Engineer: A helix histidine with methionines beside it marks this site on a DUF4142 domain-containing protein from Sphingobacteriaceae. The binder is a nanobody, numbered sequentially rather than by an antibody scheme.

The target is: MKKLIILITLISVAVLNNARAQSANTDTATLHFITHASISNLHEIASGKLASQKAARADVKAYGQRMVTDHTKAQTQLMQLAKAKGYQVPSQATTPPVNDPMLSKASGKDFDRMYVHMMAPSHRQAVILFQDYAIKGKDSAVKAFVQQTLPILKQHLAAIMALDAQIKDVAK

The starting nanobody is: QLQLVESGGGLVQAGGSLRLSCTASGSITFMGWFRQGPGKEREFVAVIDWDLGEIYYVDSVKGRFTISRDNAKNTLYLQMNSLKSEDTAVYYCIAKRRSDPNGTYWGKGTRVTVSS

Predicted structure:
Amino acid sequence: MKKLIILITLISVAVLNNARAQSANTDTATLHFITHASISNLHEIASGKLASQKAARADVKAYGQRMVTDHTKAQTQLMQLAKAKGYQVPSQATTPPVNDPMLSKASGKDFDRMYVHMMAPSHRQAVILFQDYAIKGKDSAVKAFVQQTLPILKQHLAAIMALDAQIKDVAK
Amino acid sequence: QLQLVESGGGLVQAGGSLRLSCTASGSITFMGWFRQGPGKEREFVAVIDWDLGEIYYVDSVKGRFTISRDNAKNTLYLQMNSLKSEDTAVYYCIAKRRSDPNGTYWGKGTRVTVSS
């Protein structure tokens, strides 16, 4: 009776300790944020490289160069954070993507318009993802990264909307 | 997984018209058309930003092809007028899913043949 009760108690303590460790390592809301933020960064880097090479307009080319610079910095910080906190980011979310087929086939003015039109919804989605984590997220280090990065994403969105307006005005 | 179902392909004489449709099974951010002619690489045709309503065409179809949509049916249309033999291709619907705006999804394609 006493020896069996002690054995059950020791197993229960070990299970509870493992559950607490698993709970700290299984913050699925934070892993979801990191995974989608990583995917977004890598796509912005890949598309920005295309724009730096193929854009006809100098301002679109410069925007693409900014996307490579800013999103590479954000990606490096995000991956360092994920490693330090033990988040298991899926490998497909950290692998450079295949270039977007719509952008890859476009050239000249067509590339510029398409790039600008694709970057607006991508940045709106990124801003939403970051804002949601800023409100609902529970990992304080990840929230600090969000607070640092979200203003930059909003600047990217404002800049792409300004480019869109300039491209439309010329096409008229 | 986002599914894209094209229809409306067929045989038409030069100068004629066809209307293609593509229905998406889920919420999209971009939707459009690519085509592949015999022995050619895939060519961009037209795309719409679903949220902004901005439409973009390849130069060779400007003035002849028109994109329109039915939001309630989650359906994109391509009205093709003044068709030329060079428009002969398999036309593929392409989209970006709202939950995955960086991914790209393809339909199976619908064949358009323009006879001279």

Analyst: All structures and binding effects here are model predictions, so experiments might show something different.

Engineer: What does the nanobody mutation Val47→Ala do?

Analyst: Computed binding goes up sharply, making this the current lead. Framework residue Val47 rests against target Met102, whereas alanine only grazes it, and binder Lys96 gains packing against target Asp100. The smaller side chain may let the surfaces settle together better.

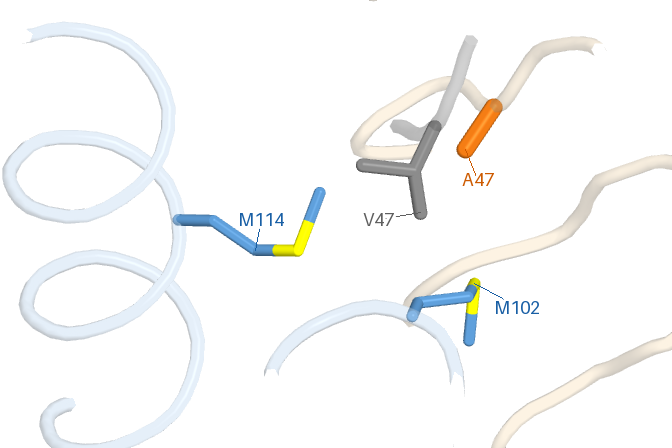
Val47→Ala is shown with the old side chain gray, the new one orange, and target Met102 and Met114 blue. These views use one predicted model apiece and draw its polar contacts as dashes; the text counts only contacts that most of the models share.

Engineer: And Tyr56→Lys on that lead?

Analyst: Predicted binding is greatly reduced. Tyrosine lies against target Asp110, Arg113 and Met114, while the lysine variant has no reliable placement. A flexible, charged chain probably cannot replace the ring's broad surface.

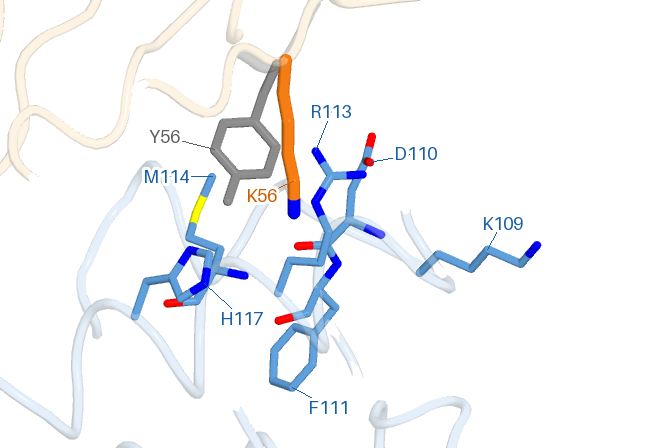
Tyr56→Lys is overlaid on the earlier pose near target Asp110, Arg113 and Met114.

Engineer: How does Phe30→Val fare?

Analyst: It comes out far behind in the prediction. Phe30, in the first binding loop, meets target Met102, His117 and Met118. With valine the complex is uncertain, which suggests that this branched side chain suits the patch poorly.

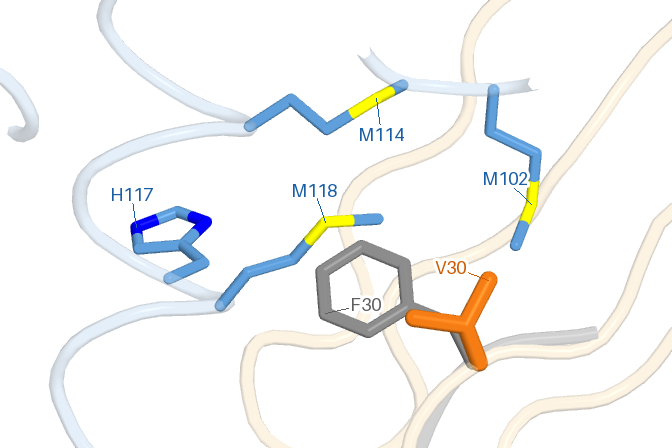
Val in place of Phe30 is set on the earlier pose beside target Met102, His117 and Met118.

Engineer: What about Tyr56→Ile?

Analyst: It is computed to be strongly unfavorable. No dependable arrangement replaces the tyrosine's packing on target Asp110, Arg113 and Met114, so hydrophobicity alone seems insufficient.

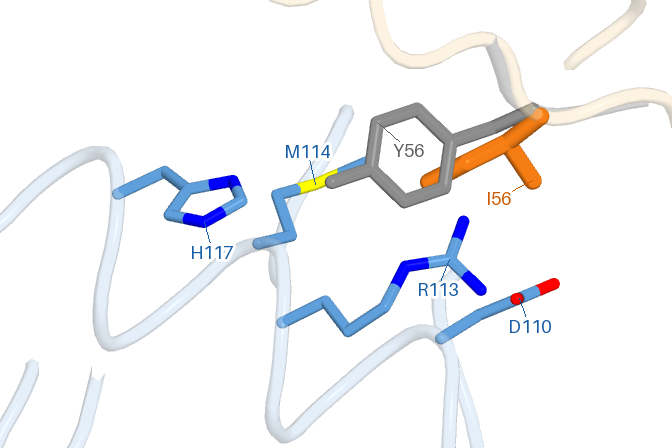
Tyr56→Ile appears on the earlier pose with target Asp110, Arg113 and Met114.

Engineer: And Phe30→Tyr?

Analyst: Computed binding goes down steeply, and the binder cannot be placed with confidence. The added hydroxyl may crowd the patch at target Met102, His117 and Met118, or be costly to bury there.

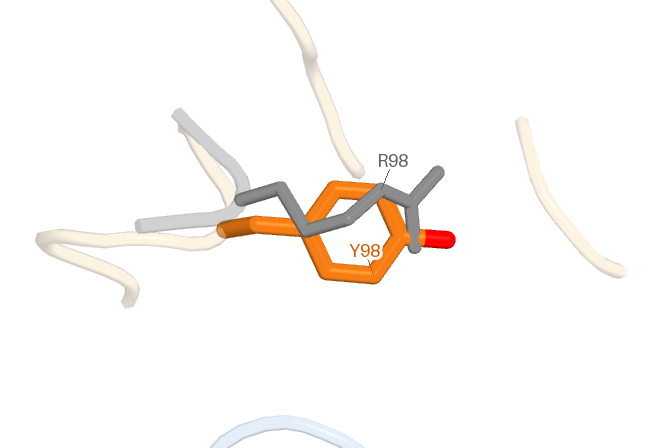
Phe30→Tyr is superimposed on the earlier pose by target Met102, His117 and Met118.

Engineer: What happens with Arg98→Tyr, in the third binding loop?

Analyst: It is far inferior by the score, with no trustworthy bound structure. Arg98 only brushes target Gln125, so its contacts do not explain the loss.

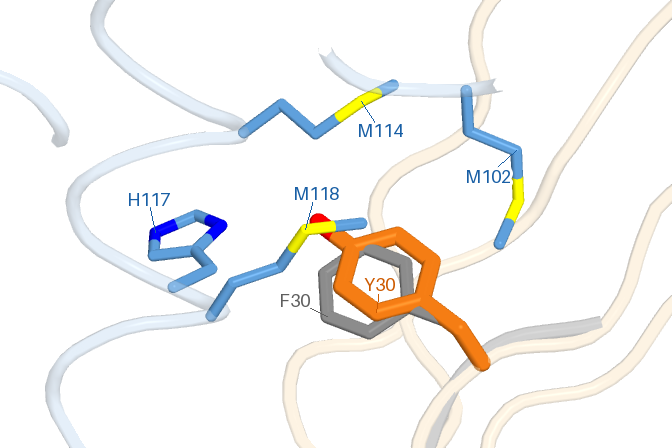
Arg98→Tyr is laid onto the earlier pose, with no target residue close enough to draw.

Engineer: And Tyr56→Gly?

Analyst: Predicted binding is much reduced, and the docking is uncertain. Glycine removes the side chain that covers target Asp110, Arg113 and Met114, and may also loosen the backbone. The current lead still carries only Val47→Ala.

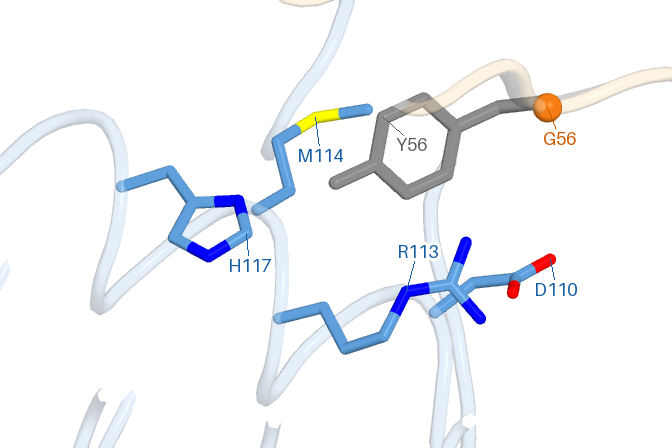
Tyr56→Gly is mapped onto the earlier pose near target Asp110, Arg113 and Met114.

Engineer: What does Leu52→Asp do in the second binding loop?

Analyst: It comes out far ahead in the prediction and becomes the current lead. Leucine leans on target His117, while aspartate lightly touches target His117 and Lys168. Binder Phe30 gains packing on target Met114, and binder Glu54 on target Arg113. A negative charge near the lysine plausibly helps, as may these neighboring adjustments.

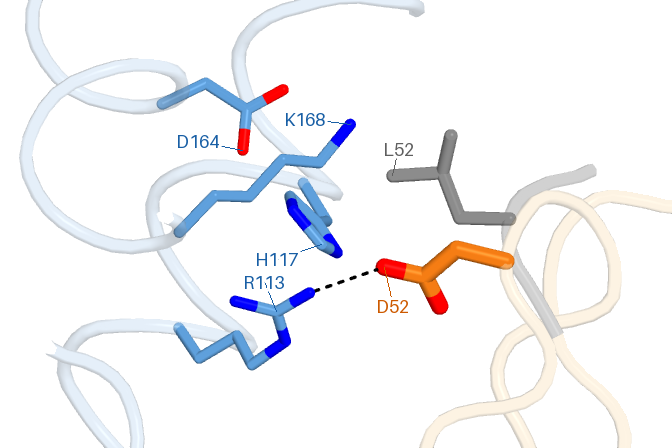
Leu52→Asp is shown with target Arg113, His117, Asp164 and Lys168.

Engineer: How about Ile94→Ala?

Analyst: Predicted binding is essentially unchanged, so Ile94 stays. Isoleucine sits against target Pro101 and Met102; alanine scarcely reaches the methionine. Binder Phe34 and Lys96 lose packing on target Lys105 and Met102 respectively, but a new backbone hydrogen bond from binder Asn102 to target His43 may compensate.

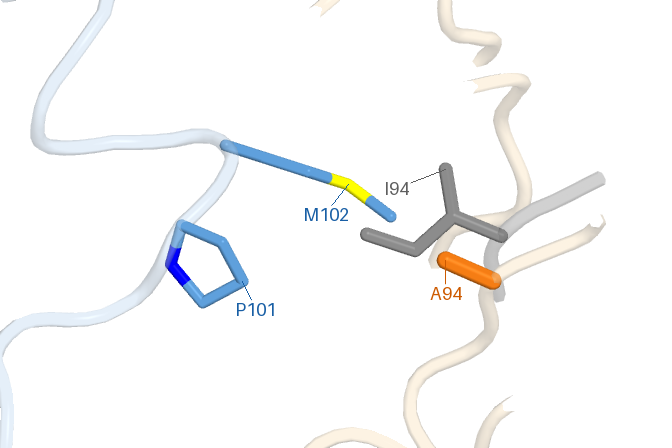
Ile94→Ala is shown beside target Pro101 and Met102.

Engineer: And Tyr56→Trp?

Analyst: Predicted binding is improved, and the mutation joins the current lead. Tyrosine at this stage contacts target Asp110 and Met114. Tryptophan covers those plus target Arg113 and His117, and hydrogen-bonds to the Asp110 backbone. Its larger ring and NH donor probably account for the gain, though packing elsewhere is both gained and lost.

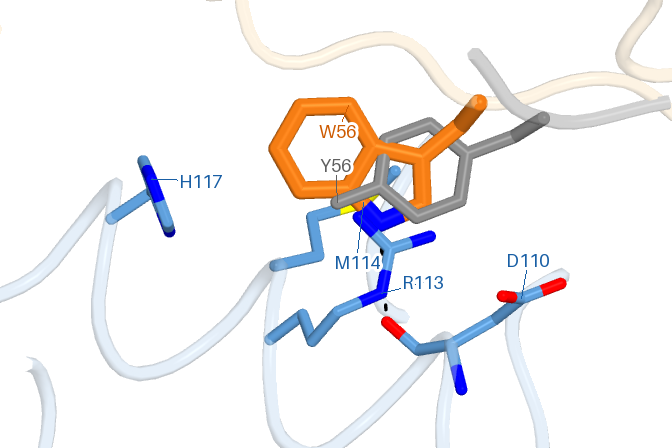
Tyr56→Trp is shown among target Asp110, Arg113, Met114 and His117.

Engineer: What follows from Trp56→Ala?

Analyst: Computed binding drops a long way, leaving no convincing bound arrangement. A methyl group can neither span the tryptophan's patch nor donate its hydrogen bond to target Asp110.

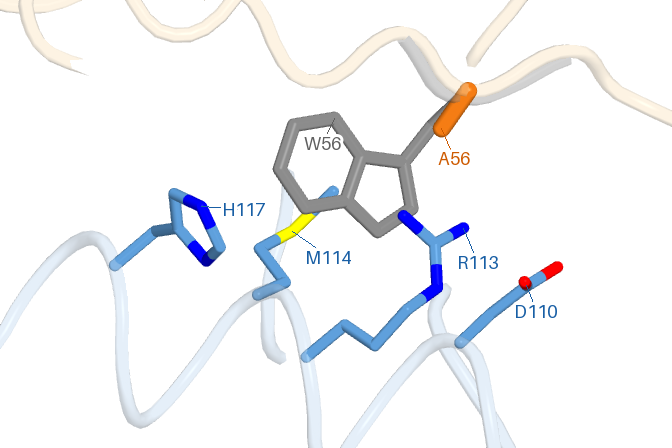
Trp56→Ala is overlaid on the earlier pose with target Asp110, Arg113, Met114 and His117.

Engineer: And Ile94→Leu?

Analyst: It is about level by the score and is not kept. Both side chains rest on target Met102, which apparently accepts either shape.

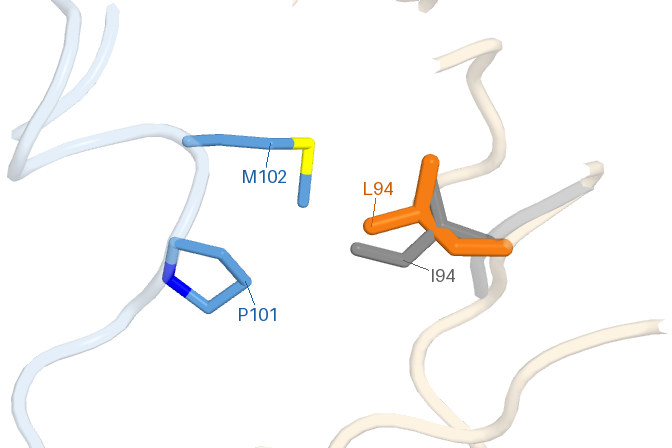
Ile94→Leu is drawn next to target Pro101 and Met102.

Engineer: How does the Trp56→Asp trial go?

Analyst: It is computed to be highly unfavorable, and the binder's position is unresolved. Aspartate gives up the ring's packing and hydrogen bond, and might also be repelled by target Asp110.

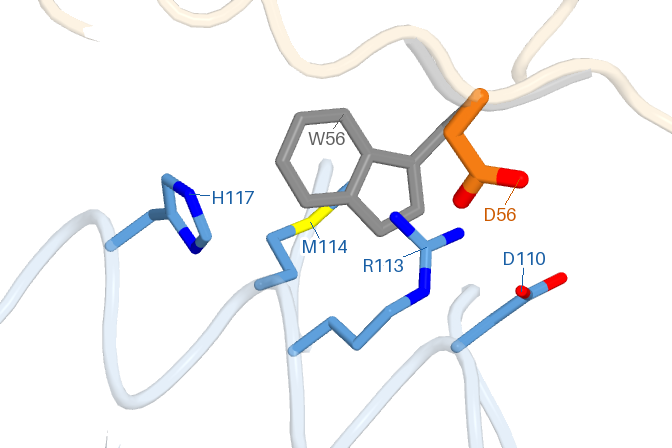
Trp56→Asp is placed on the earlier pose by target Asp110, Arg113, Met114 and His117.

Engineer: What about Ile94→Trp?

Analyst: It comes out behind in the prediction. Tryptophan keeps the contact with target Met102 and reaches target Met118, but binder Phe34 and Lys96 lose packing on target Lys105 and Met102. Alanine loses those too without a net penalty, so the ring's bulk may be the problem.

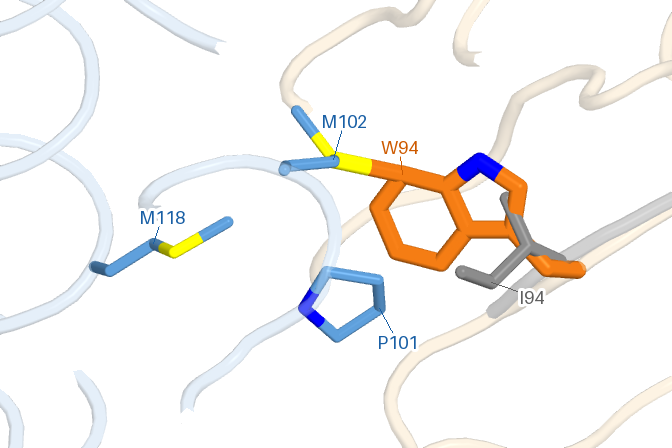
Ile94→Trp is shown with target Pro101, Met102 and Met118.

Engineer: And Ser99→Thr, in the third loop?

Analyst: Computed binding holds about steady, so serine stays. Either residue just skims target Gln125, and added packing of binder Phe30 on target Met114 brings no clear benefit.

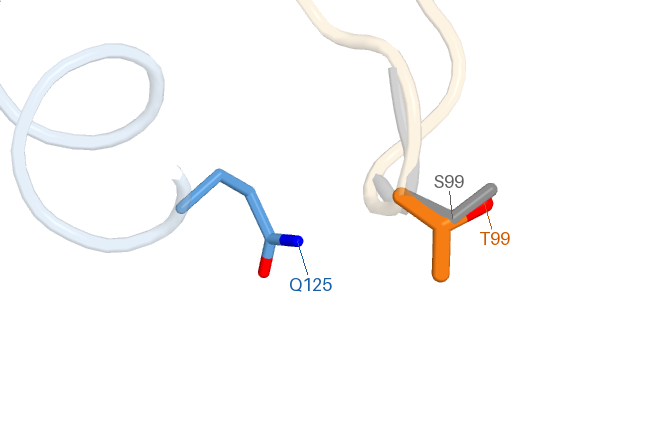
Ser99→Thr is shown near target Gln125.

Engineer: What does Phe30→Gly do?

Analyst: It is inferior by the score. The ring's packing on target Met102, His117 and Met118 disappears, and glycine makes no lasting contact. The setback is milder than those of valine and tyrosine against an earlier lead, which the contacts do not explain.

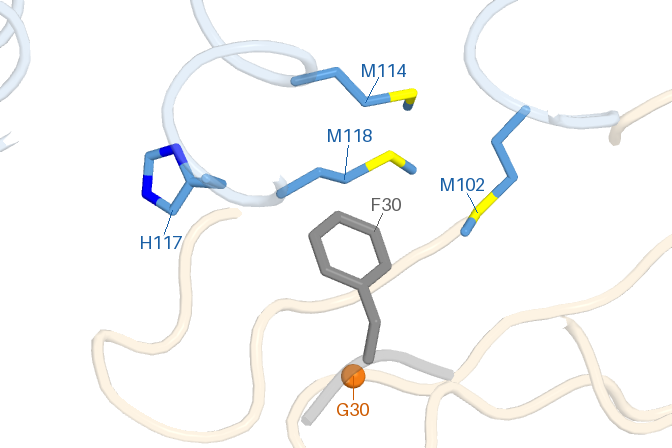
Phe30→Gly is drawn with target Met102, Met114, His117 and Met118.

Engineer: And Ser99→Arg?

Analyst: Predicted binding is effectively unchanged, and the current lead stands. Arginine, like serine, makes only glancing contact with target Gln125, suggesting a tolerant position at the rim.

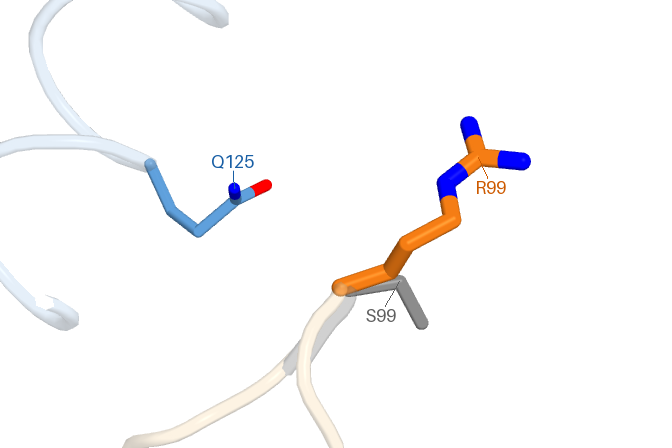
Ser99→Arg is shown beside target Gln125.

Engineer: Which design ranks best overall?

Analyst: The one combining Val47→Ala, Leu52→Asp and Tyr56→Trp. It is far superior to the start by the score, and its interface is confidently predicted.

Its sequence is: QLQLVESGGGLVQAGGSLRLSCTASGSITFMGWFRQGPGKEREFVAAIDWDDGEIWYVDSVKGRFTISRDNAKNTLYLQMNSLKSEDTAVYYCIAKRRSDPNGTYWGKGTRVTVSS

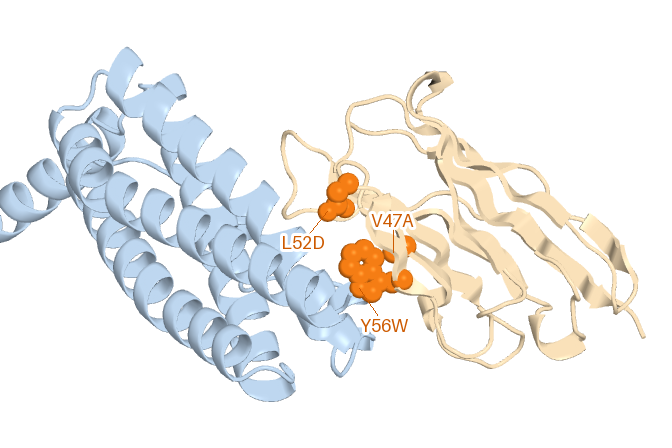
The whole final complex shows the target in pale blue and the binder in pale orange, with Ala47, Asp52 and Trp56 as orange spheres.

Engineer: So what does this target want from a binder?

Analyst: The predictions favor two aromatic anchors around target His117. Binder Phe30 also covers target Met102 and Met118, while binder Trp56 spans target Asp110, Arg113 and Met114 and donates a hydrogen bond to the backbone. They also favor a small side chain at binder position 47 and aspartate at 52. In the final model, that aspartate hydrogen-bonds to target His117 and forms a salt bridge with target Lys168, despite the like charge of target Asp164 nearby.

Binder Glu54 and Lys96 add salt bridges to target Arg113 and Asp100 respectively, and binder Phe34, Phe44 and Trp106 line the patch formed by target Pro101, Met102 and Lys105, though no trial varies these binder residues.

Binder position 99 accepts serine, threonine or arginine, and position 94 accepts alanine, leucine or isoleucine. The predictions argue against tryptophan at 94, tyrosine in place of Arg98, a non-aromatic residue at 56, and replacing Phe30, even with tyrosine.